# Side-chain swaps in an antibody against a DOMON-like protein

The target is a DOMON-like domain-containing protein from Pseudomonadota.

Target sequence: MLHQLICHSDTPSAAVDRIDVAVARPEPGILALRYTVAGRIASISLAPPSEPQRTDDLWRTTCFEAFVEAAPGAGYYEFNLSPSSKWAAYHFTDYREGMALAELSPPAIITGANATHIDVDALIYLPANDEPWQLALTAVIEETDGAKSYWALKHPPGKADFHHSDGFVLELA

Starting antibody Fv, with heavy (HC) and light (LC) chains each numbered sequentially: VH: EVQLQQSGPELVKPGASVKMSCKASGYTLTDSRINWVKQSHGKSLEWIGRIFPGEGYAFYNQKFKGKATLTVDKSSRTAHMELRSLTSADSALYFCVREDEEDPLIMAYWGQGTTVTVSS VL: DILLTQSPAILSVSPGERVSFSCRASQSVYQFLHWYQQRTNGSPRLVIKYVSKLESGIPSRFSGSGSGTDFTLSINSVESEDIADYYCQQLQSFPVTFGGGTKLEIK

Modelled complex:
């Protein structure tokens, strides 16, 4: 139920001690996520609270992400979840190909933070089906000095690449 | 079956503080979040905040910051809420509510409530 | 904050009648709307989650519908045990908010 994200070895973090994610599929069309970041939160760049709004390029700062292959051969969704409640959703027909905006309801994003923890709860609406979902779960953490670290359930060999099929290690029935 | 047992009714004077408890029975308090909800005299329900029993940190509705403090004692499996600087507006029924394990953010398991009466 | 407005404040019906409870949101809450029942001197009890999903143990005479800003809870044949206050709740955005409730009475 609870999974730990691994910091990419090329991007060590000074501020973050650990990132955990809890994941569930409470309904055939709903993905539930809780990211918990433990560390020196004052050293992490957090976008201020805002109205929910579809926004591109959220990964340029602190951002939590989910990648969902909802059916074999159907490509995958990418969800970007900002602590600010800004969000994005894309669909790709294949590895980094055929990108389009996903016509989906906005996720619900609820964020809390204190000196030692960030907690980001998200409810993501996807087209309902009975297929097992294959997931990659990731985070980009930007520190106040501009350094970024990349966190994933599993990293492929080489540089960080959240879209790589090796990262889709979590099945959700 | 999950059961939440809340402490008994409180009759307190204006300006005082009160601390109430919420204990899980027949089940270990886990990573499930505990929410607190105020119900004013048989009417409106207001969300106060939530606490993570495992980590012990809490988040608040802005309306209740400075009024409510949420804590957890992991050894006794008990969550607490303290209300400070009480006024007659704080007279209400207060619920602790456990979120569902498989369906987060769903307020599935409600305690019986603690009545607070602020009387001069 | 997202305001949830429930109407009417009181519904009075005869046993066996169909009844509908209205909840309107000040902005879209999509599917993140839930319904609770609270009997006199009782705690709230989840009835419907995600607009239309019946909670385990709730009688099939209860149903939910709607989308966006307009939502309905229905009981297709009211029984005396259904006398209660009914609340909608949204979870689209923080803070979590509830409607003001609708009281169901039996004539």
């Amino acid at each position: 139920m609870l999974h730990q994200l691994i910091c990419h070895s090329d991007t060590p973090s000074a501020a973050v001690d650990r990132i955990d994610v809890a994941v569930a599929r409470p309904e055939p069309g709903i993905l539930a996520l809780r990211y918990t970041v433990a560390g020196r939160i004052a050293s992490i760049s957090l976008a201020p609270p805002s109205e929910p709004q579809r926004t591109d390029d959220l990964w340029r700062t602190t951002c939590f992400e989910a990648f969902v292959e909802a059916a074999p051969g159907a490509g995958y969704y990418e969800f970007n979840l900002s602590p600010s409640s800004k969000w994005a959703a894309y669909h790709f027909t294949d590895y980094r190909e055929g990108m389009a905006l996903a016509e989906l309801s906005p996720p619900a994003i609820i964020t809390g933070a204190n000196a030692t923890h960030i907690d980001v709860d998200a409810l993501i609406y996807l087209p309902a089906n009975d297929e097992p979902w294959q997931l990659a779960l990731t985070a980009v953490i930007e520190e106040t000095d501009g350094a970024k670290s990349y966190w994933a359930l599993k990293h492929p060999p080489g540089k960080a690449d959240f879209h790589h099929s090796d990262g889709f290690v979590l099945e959700l029935a | 079956e999950v059961q939440l047992q809340q402490s008994g009714p409180e009759l307190v004077k204006p300006g005082a503080s009160v601390k109430m408890s919420c204990k899980a029975s027949g089940y270990t308090l886990t990573d499930s979040r505990i929410n607190w909800v105020k119900q004013s005299h048989g009417k409106s329900l207001e969300w106060i905040g939530r606490i993570f029993p495992g980590e012990g940190y809490a988040f608040y509705n802005q309306k209740f910051k400075g009024k409510a403090t949420l804590t957890v004692d992991k050894s006794s499996r008990t969550a607490h809420m303290e209300l400070r600087s009480l006024t007659s507006a704080d007279s209400a029924l207060y619920f602790c509510v456990r979120e569902d394990e498989e369906d987060p953010l769903i307020m599935a398991y409600w305690g019986q409530g603690t009545t607070v009466t602020v009387s001069s | 904050d997202i305001l949830l407005t429930q109407s009417p404040a009181i519904l009075s019906v005869s046993p066996g009648e169909r009844v509908s409870f209205s909840c309107r949101a000040s902005q879209s809450v999509y599917q993140f709307l839930h319904w609770y029942q609270q009997r006199t001197n009782g705690s709230p009890r989840l009835v419907i989650k995600y607009v239309s999903k019946l909670e385990s143990g709730i009688p099939s005479r209860f149903s939910g519908s709607g989308s966006g800003t307009d939502f309905t809870l229905s009981i297709n044949s009211v029984e005396s045990e259904d006398i209660a206050d009914y609340y909608c709740q949204q979870l689209q955005s923080f803070p979590v908010t509830f409607g003001g409730g609708t009281k169901l009475e039996i004539k």

None of these antibodies has been made or assayed; all structures and binding effects are predictions.

## The HC CDR3 loop

The first design, HC Leu105→Phe, is predicted to improve binding. Leucine rests against the target's strand residues Ile110, Asp121 and Leu123. Phenylalanine keeps those partners and also reaches Ala108 and Ala122, suggesting that a broad nonpolar ring covers this largely hydrophobic patch more fully. Although LC Tyr50 loses touch with target Glu27 and Ile30, the swap becomes part of the parent sequence, the best so far and the basis for further edits.

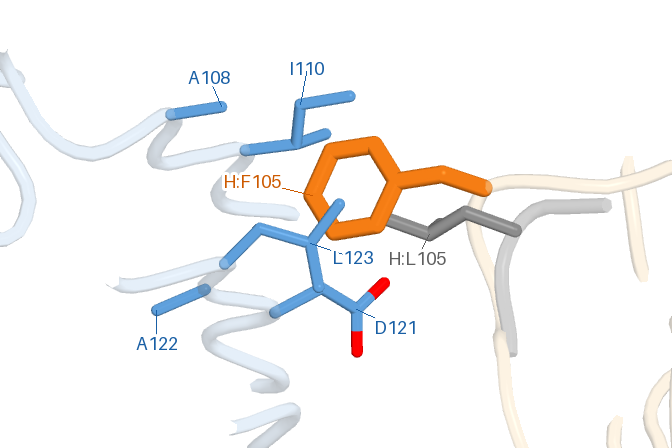
HC Leu105→Phe, with the old side chain gray, the new one orange, and target Ala108, Ile110, Asp121, Ala122 and Leu123 blue. Dashes in these pictures mark polar contacts in a single prediction; only those that persist from model to model count as bonds in the text.

HC Asp103→Leu leaves the modelled interaction about the same. Aspartate only grazes target Pro26 and Leu123, whereas leucine settles against Pro26. Elsewhere, the salt bridge from HC Arg33 to target Asp121 disappears, so gains and losses may cancel. The parent sequence keeps aspartate.

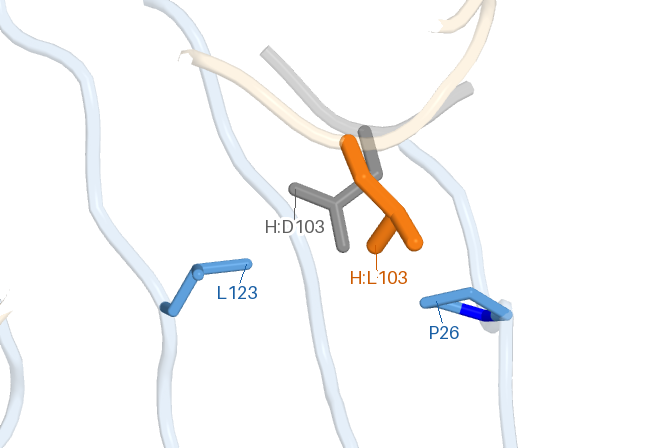
HC Asp103→Leu beside target Pro26 and Leu123.

## HC CDR1 and target Arg34

With HC Asp31→Ser, predicted binding is essentially unchanged. The aspartate residue forms a backbone hydrogen bond with target Arg34, while the smaller, neutral serine merely brushes it. Neither that bond nor the negative charge seems to contribute much, and the swap is not kept.

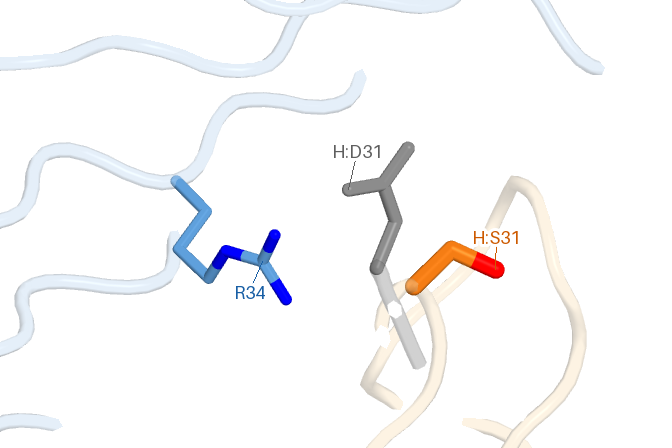
HC Asp31→Ser next to target Arg34.

HC Asp31→Leu performs on a par with the parent sequence in silico. Leucine also trades the hydrogen bond for a glancing contact with target Arg34. Since acidic, small polar and hydrophobic residues all fare alike, this position is probably peripheral. HC Asp31 stays.

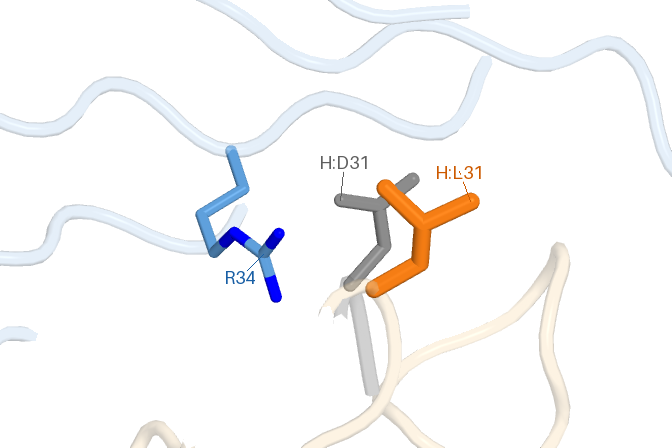
HC Asp31→Leu next to target Arg34.

## HC aromatics on the target's strands

The design carrying HC Phe105→Arg underperforms by a wide margin in silico. Arginine still lies against target Ala108, Ile110 and Leu123, and it hydrogen-bonds to the backbone of Ala108 and Asp121, but the ring's packing on Asp121 and Ala122 is gone. The new bonds probably cannot repay the cost of drawing a charge out of water into this patch. Phenylalanine is retained.

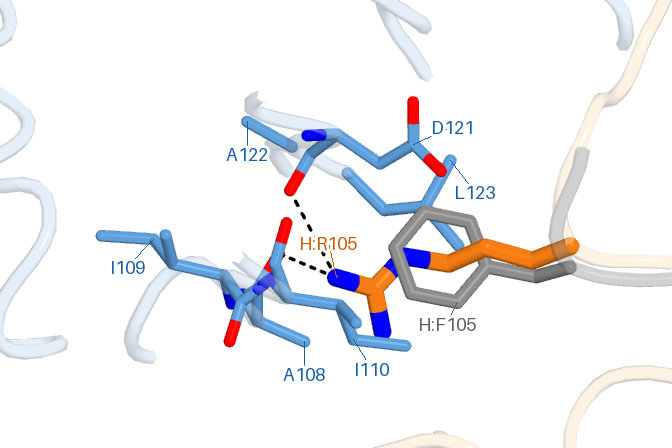
HC Phe105→Arg among target Ala108 to Ile110 and Asp121 to Leu123.

In CDR2, HC Tyr57→Phe is predicted to impair binding. Tyrosine sits against target Thr36, His117 and Asp119 and hydrogen-bonds to Asp119. Without the hydroxyl, the ring lies against target Gly112, Ala113 and Asn114 instead, and the antibody changes position. The hydrogen bond may be what holds the ring in place, and the parent sequence keeps tyrosine.

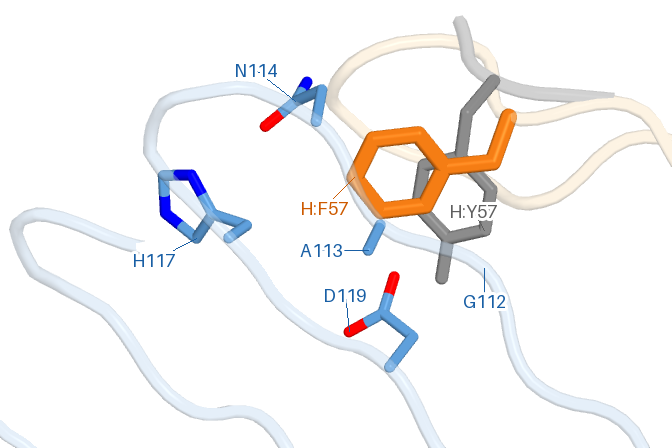
HC Tyr57→Phe near target Gly112 to Asn114, His117 and Asp119, with the old binder laid onto the new pose.

## The CDR2 loops of both chains

LC Lys53→Thr makes the modelled interaction stronger. In the parent sequence, lysine makes only faint contact with target Glu27, and threonine has no consistent target partner in this design. The contacts therefore do not explain the gain. The swap joins HC Phe105 in the parent sequence.

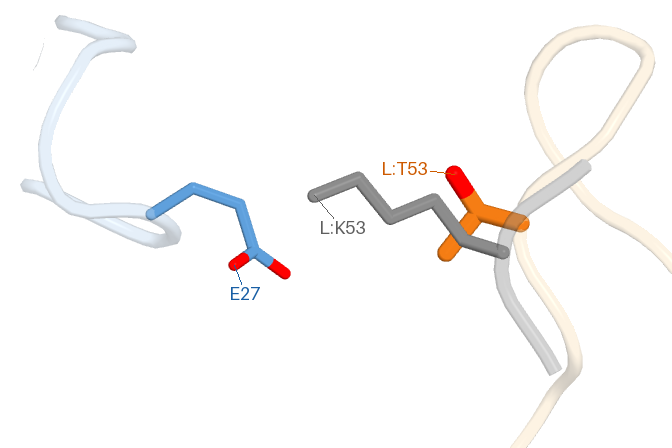
LC Lys53→Thr near target Glu27.

After HC Glu55→Phe, the modelled interaction gets weaker. Glutamate hydrogen-bonds to target His117, though it also lies near the like charge of target Asp20. Phenylalanine removes that repulsion but hardly reaches His117, and its ring cannot replace the bond. The polar contact appears to be worth more than the charge relief, so glutamate stays.

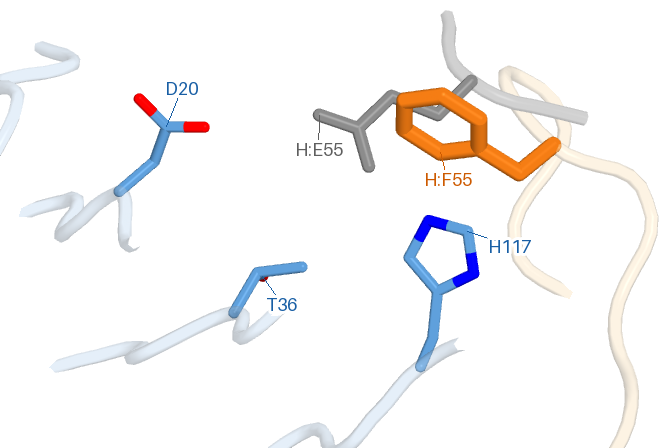
HC Glu55→Phe with target Asp20, Thr36 and His117.

HC Tyr57→Asn is predicted to impair binding severely. Asparagine gives up tyrosine's contacts with target Thr36, His117 and Asp119, touching Ala113 and Asn114 as the antibody shifts. It can form hydrogen bonds, but is presumably too short to reach Asp119 as tyrosine does, and it offers no ring for packing. The swap is set aside.

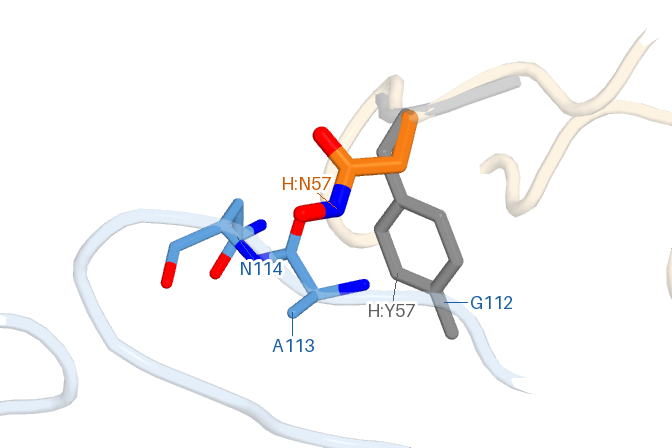
HC Tyr57→Asn by target Gly112, Ala113 and Asn114, with the old binder superimposed on the new pose.

HC Tyr57→Ile underperforms the parent sequence in silico. In an altered pose, isoleucine keeps target His117 and Asp119 as neighbours and adds Gly112, Ala113 and Asn114, but loses Thr36 and the hydrogen bond to Asp119. Touching more of the surface apparently does not make up for a well-placed polar bond. Tyrosine remains.

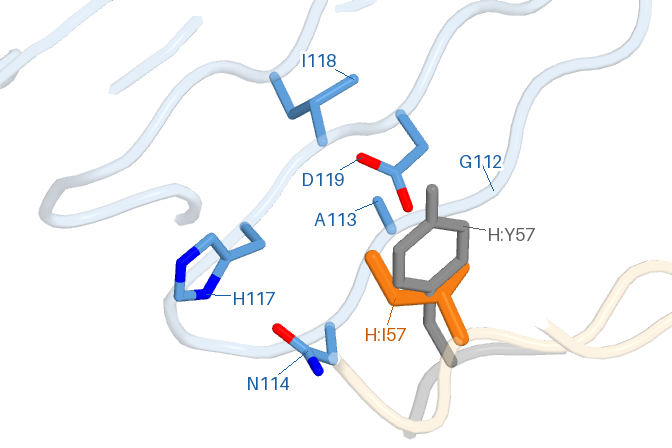
HC Tyr57→Ile along target Gly112 to Asn114 and His117 to Asp119, with the old binder overlaid on the new pose.

## Along the target strand from His117 to Leu123

With HC Phe105→Tyr, the modelled interaction gets much weaker. Phenylalanine fits against target Ala108, Ile110 and Asp121 to Leu123, but the tyrosine design cannot be placed reliably, so there are no new contacts to interpret. One possibility, consistent with the arginine result, is that this patch tolerates a polar tip poorly. The parent sequence is unchanged.

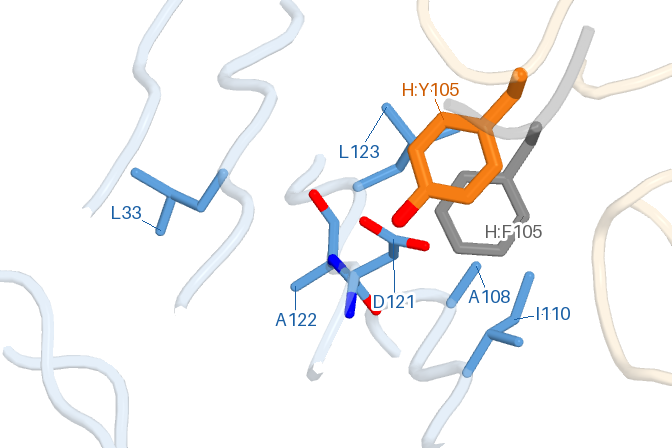
HC Phe105→Tyr with target Leu33, Ala108, Ile110 and Asp121 to Leu123.

HC Tyr57→Trp underperforms heavily in silico. Tryptophan preserves the packing against target Thr36 and His117 but loses both the packing and the hydrogen bond with Asp119. Every replacement tried here lacks that bond, which supports its importance, although this alone does not explain why tryptophan and asparagine cost the most. The swap is dropped.

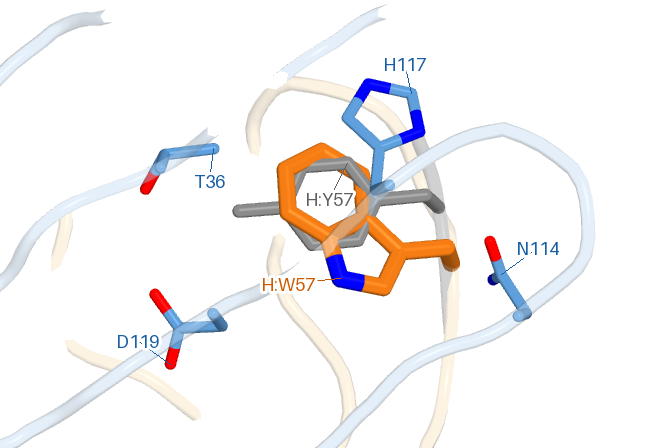
HC Tyr57→Trp with target Thr36, Asn114, His117 and Asp119.

HC Asp103→Leu, now made on a parent sequence containing LC Thr53, is predicted to impair binding. Here aspartate rests on target Leu123, and leucine exchanges that partner for Pro26. HC CDR2 also loosens, with Tyr57 leaving target Thr36, and Ala58 and Phe59 leaving target Asn114. The same swap is neutral in the earlier background, so its effect may depend on how the rest of the interface sits. Aspartate is kept.

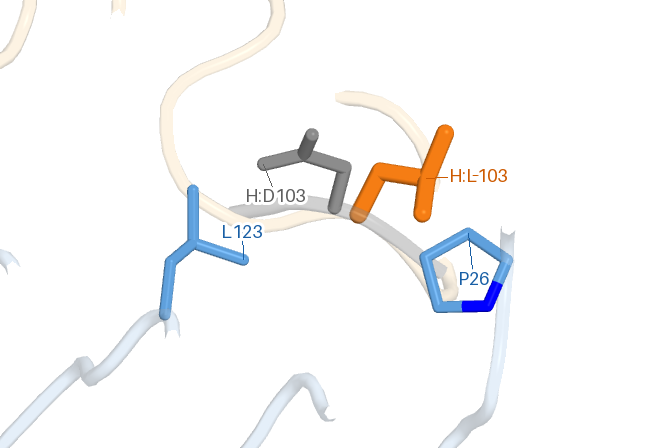
HC Asp103→Leu shown with target Pro26 and Leu123.

In CDR1, HC Arg33→Lys weakens the modelled interaction. Arginine forms salt bridges with target Asp119 and Asp121 and lies against target Arg34 despite their shared charge. Lysine keeps the Asp119 bridge and stays near the charge of Arg34, but no longer packs there. Arginine's broad guanidinium group seems better suited to spanning the aspartates than lysine's single amine, and it stays.

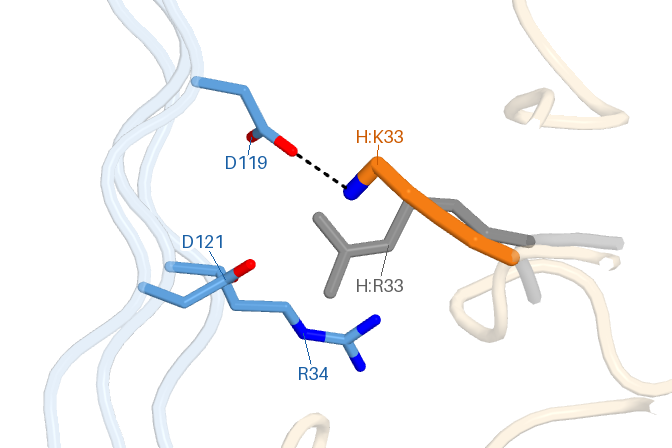
HC Arg33→Lys facing target Arg34, Asp119 and Asp121.

## The LC CDR1 loop

LC Phe32→Ala outperforms the parent sequence by a wide margin in silico. Phenylalanine leans on target Ala108; with alanine, the antibody repositions and the residue makes a backbone hydrogen bond with target Tyr125. LC Tyr30 gains contact with target Ser105, HC Asp103 with Pro26, and HC Glu55 adds packing on His117, while some contacts lapse, including HC Tyr57 with Thr36. A plausible reading is that the bulky ring obstructs a better overall fit. The swap is kept.

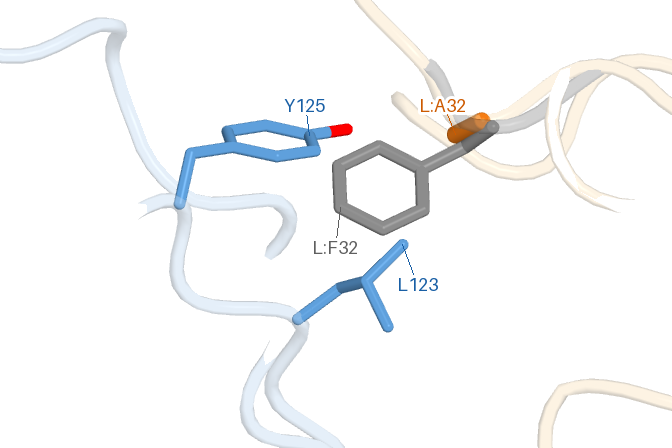
LC Phe32→Ala near target Leu123 and Tyr125, with the old binder laid onto the new pose.

## The interface as a whole

The best design is HC Leu105→Phe + LC Lys53→Thr + LC Phe32→Ala. It far outperforms the starting antibody in silico, and its interface is modelled with confidence.

Its sequence: VH: EVQLQQSGPELVKPGASVKMSCKASGYTLTDSRINWVKQSHGKSLEWIGRIFPGEGYAFYNQKFKGKATLTVDKSSRTAHMELRSLTSADSALYFCVREDEEDPFIMAYWGQGTTVTVSS VL: DILLTQSPAILSVSPGERVSFSCRASQSVYQALHWYQQRTNGSPRLVIKYVSTLESGIPSRFSGSGSGTDFTLSINSVESEDIADYYCQQLQSFPVTFGGGTKLEIK

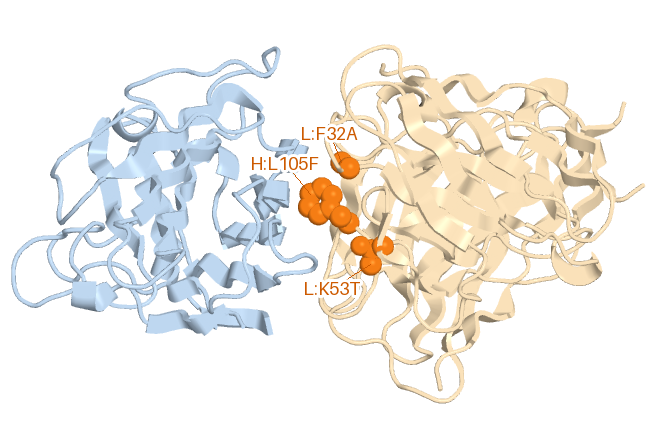
The whole final complex, with the target pale blue, the antibody pale orange, and side chains that differ from the start as orange spheres.

The predictions favor a binder that meets the target's acidic strand with precisely placed polar groups. HC Arg33 bridges target Asp119 and Asp121, HC Arg50 also pairs with Asp121, and HC Tyr57 hydrogen-bonds to Asp119. Nearby, HC Glu55 bonds to target His117 and, in the final model, forms a salt bridge with Arg18. HC position 105 does best with a nonpolar aromatic ring, which ends up over target Asp121 to Leu123.

On the LC side, the models favor a small residue at position 32. With alanine there, LC Tyr30, Gln31, Ala32 and Gln92 all engage target Tyr125. Threonine is preferred to lysine at LC 53 and hydrogen-bonds to target Glu27 in the final pose. HC Phe59 and LC Phe94 add packing along the target's strands, though no swap probes them or HC Arg50.

HC position 31 accepts serine or leucine with no predicted benefit, and leucine at HC 103 is neutral at best. The predictions argue against a charged or hydroxyl-bearing side chain at HC 105, replacing HC Tyr57, lysine at HC 33, and phenylalanine at either HC 55 or LC 32.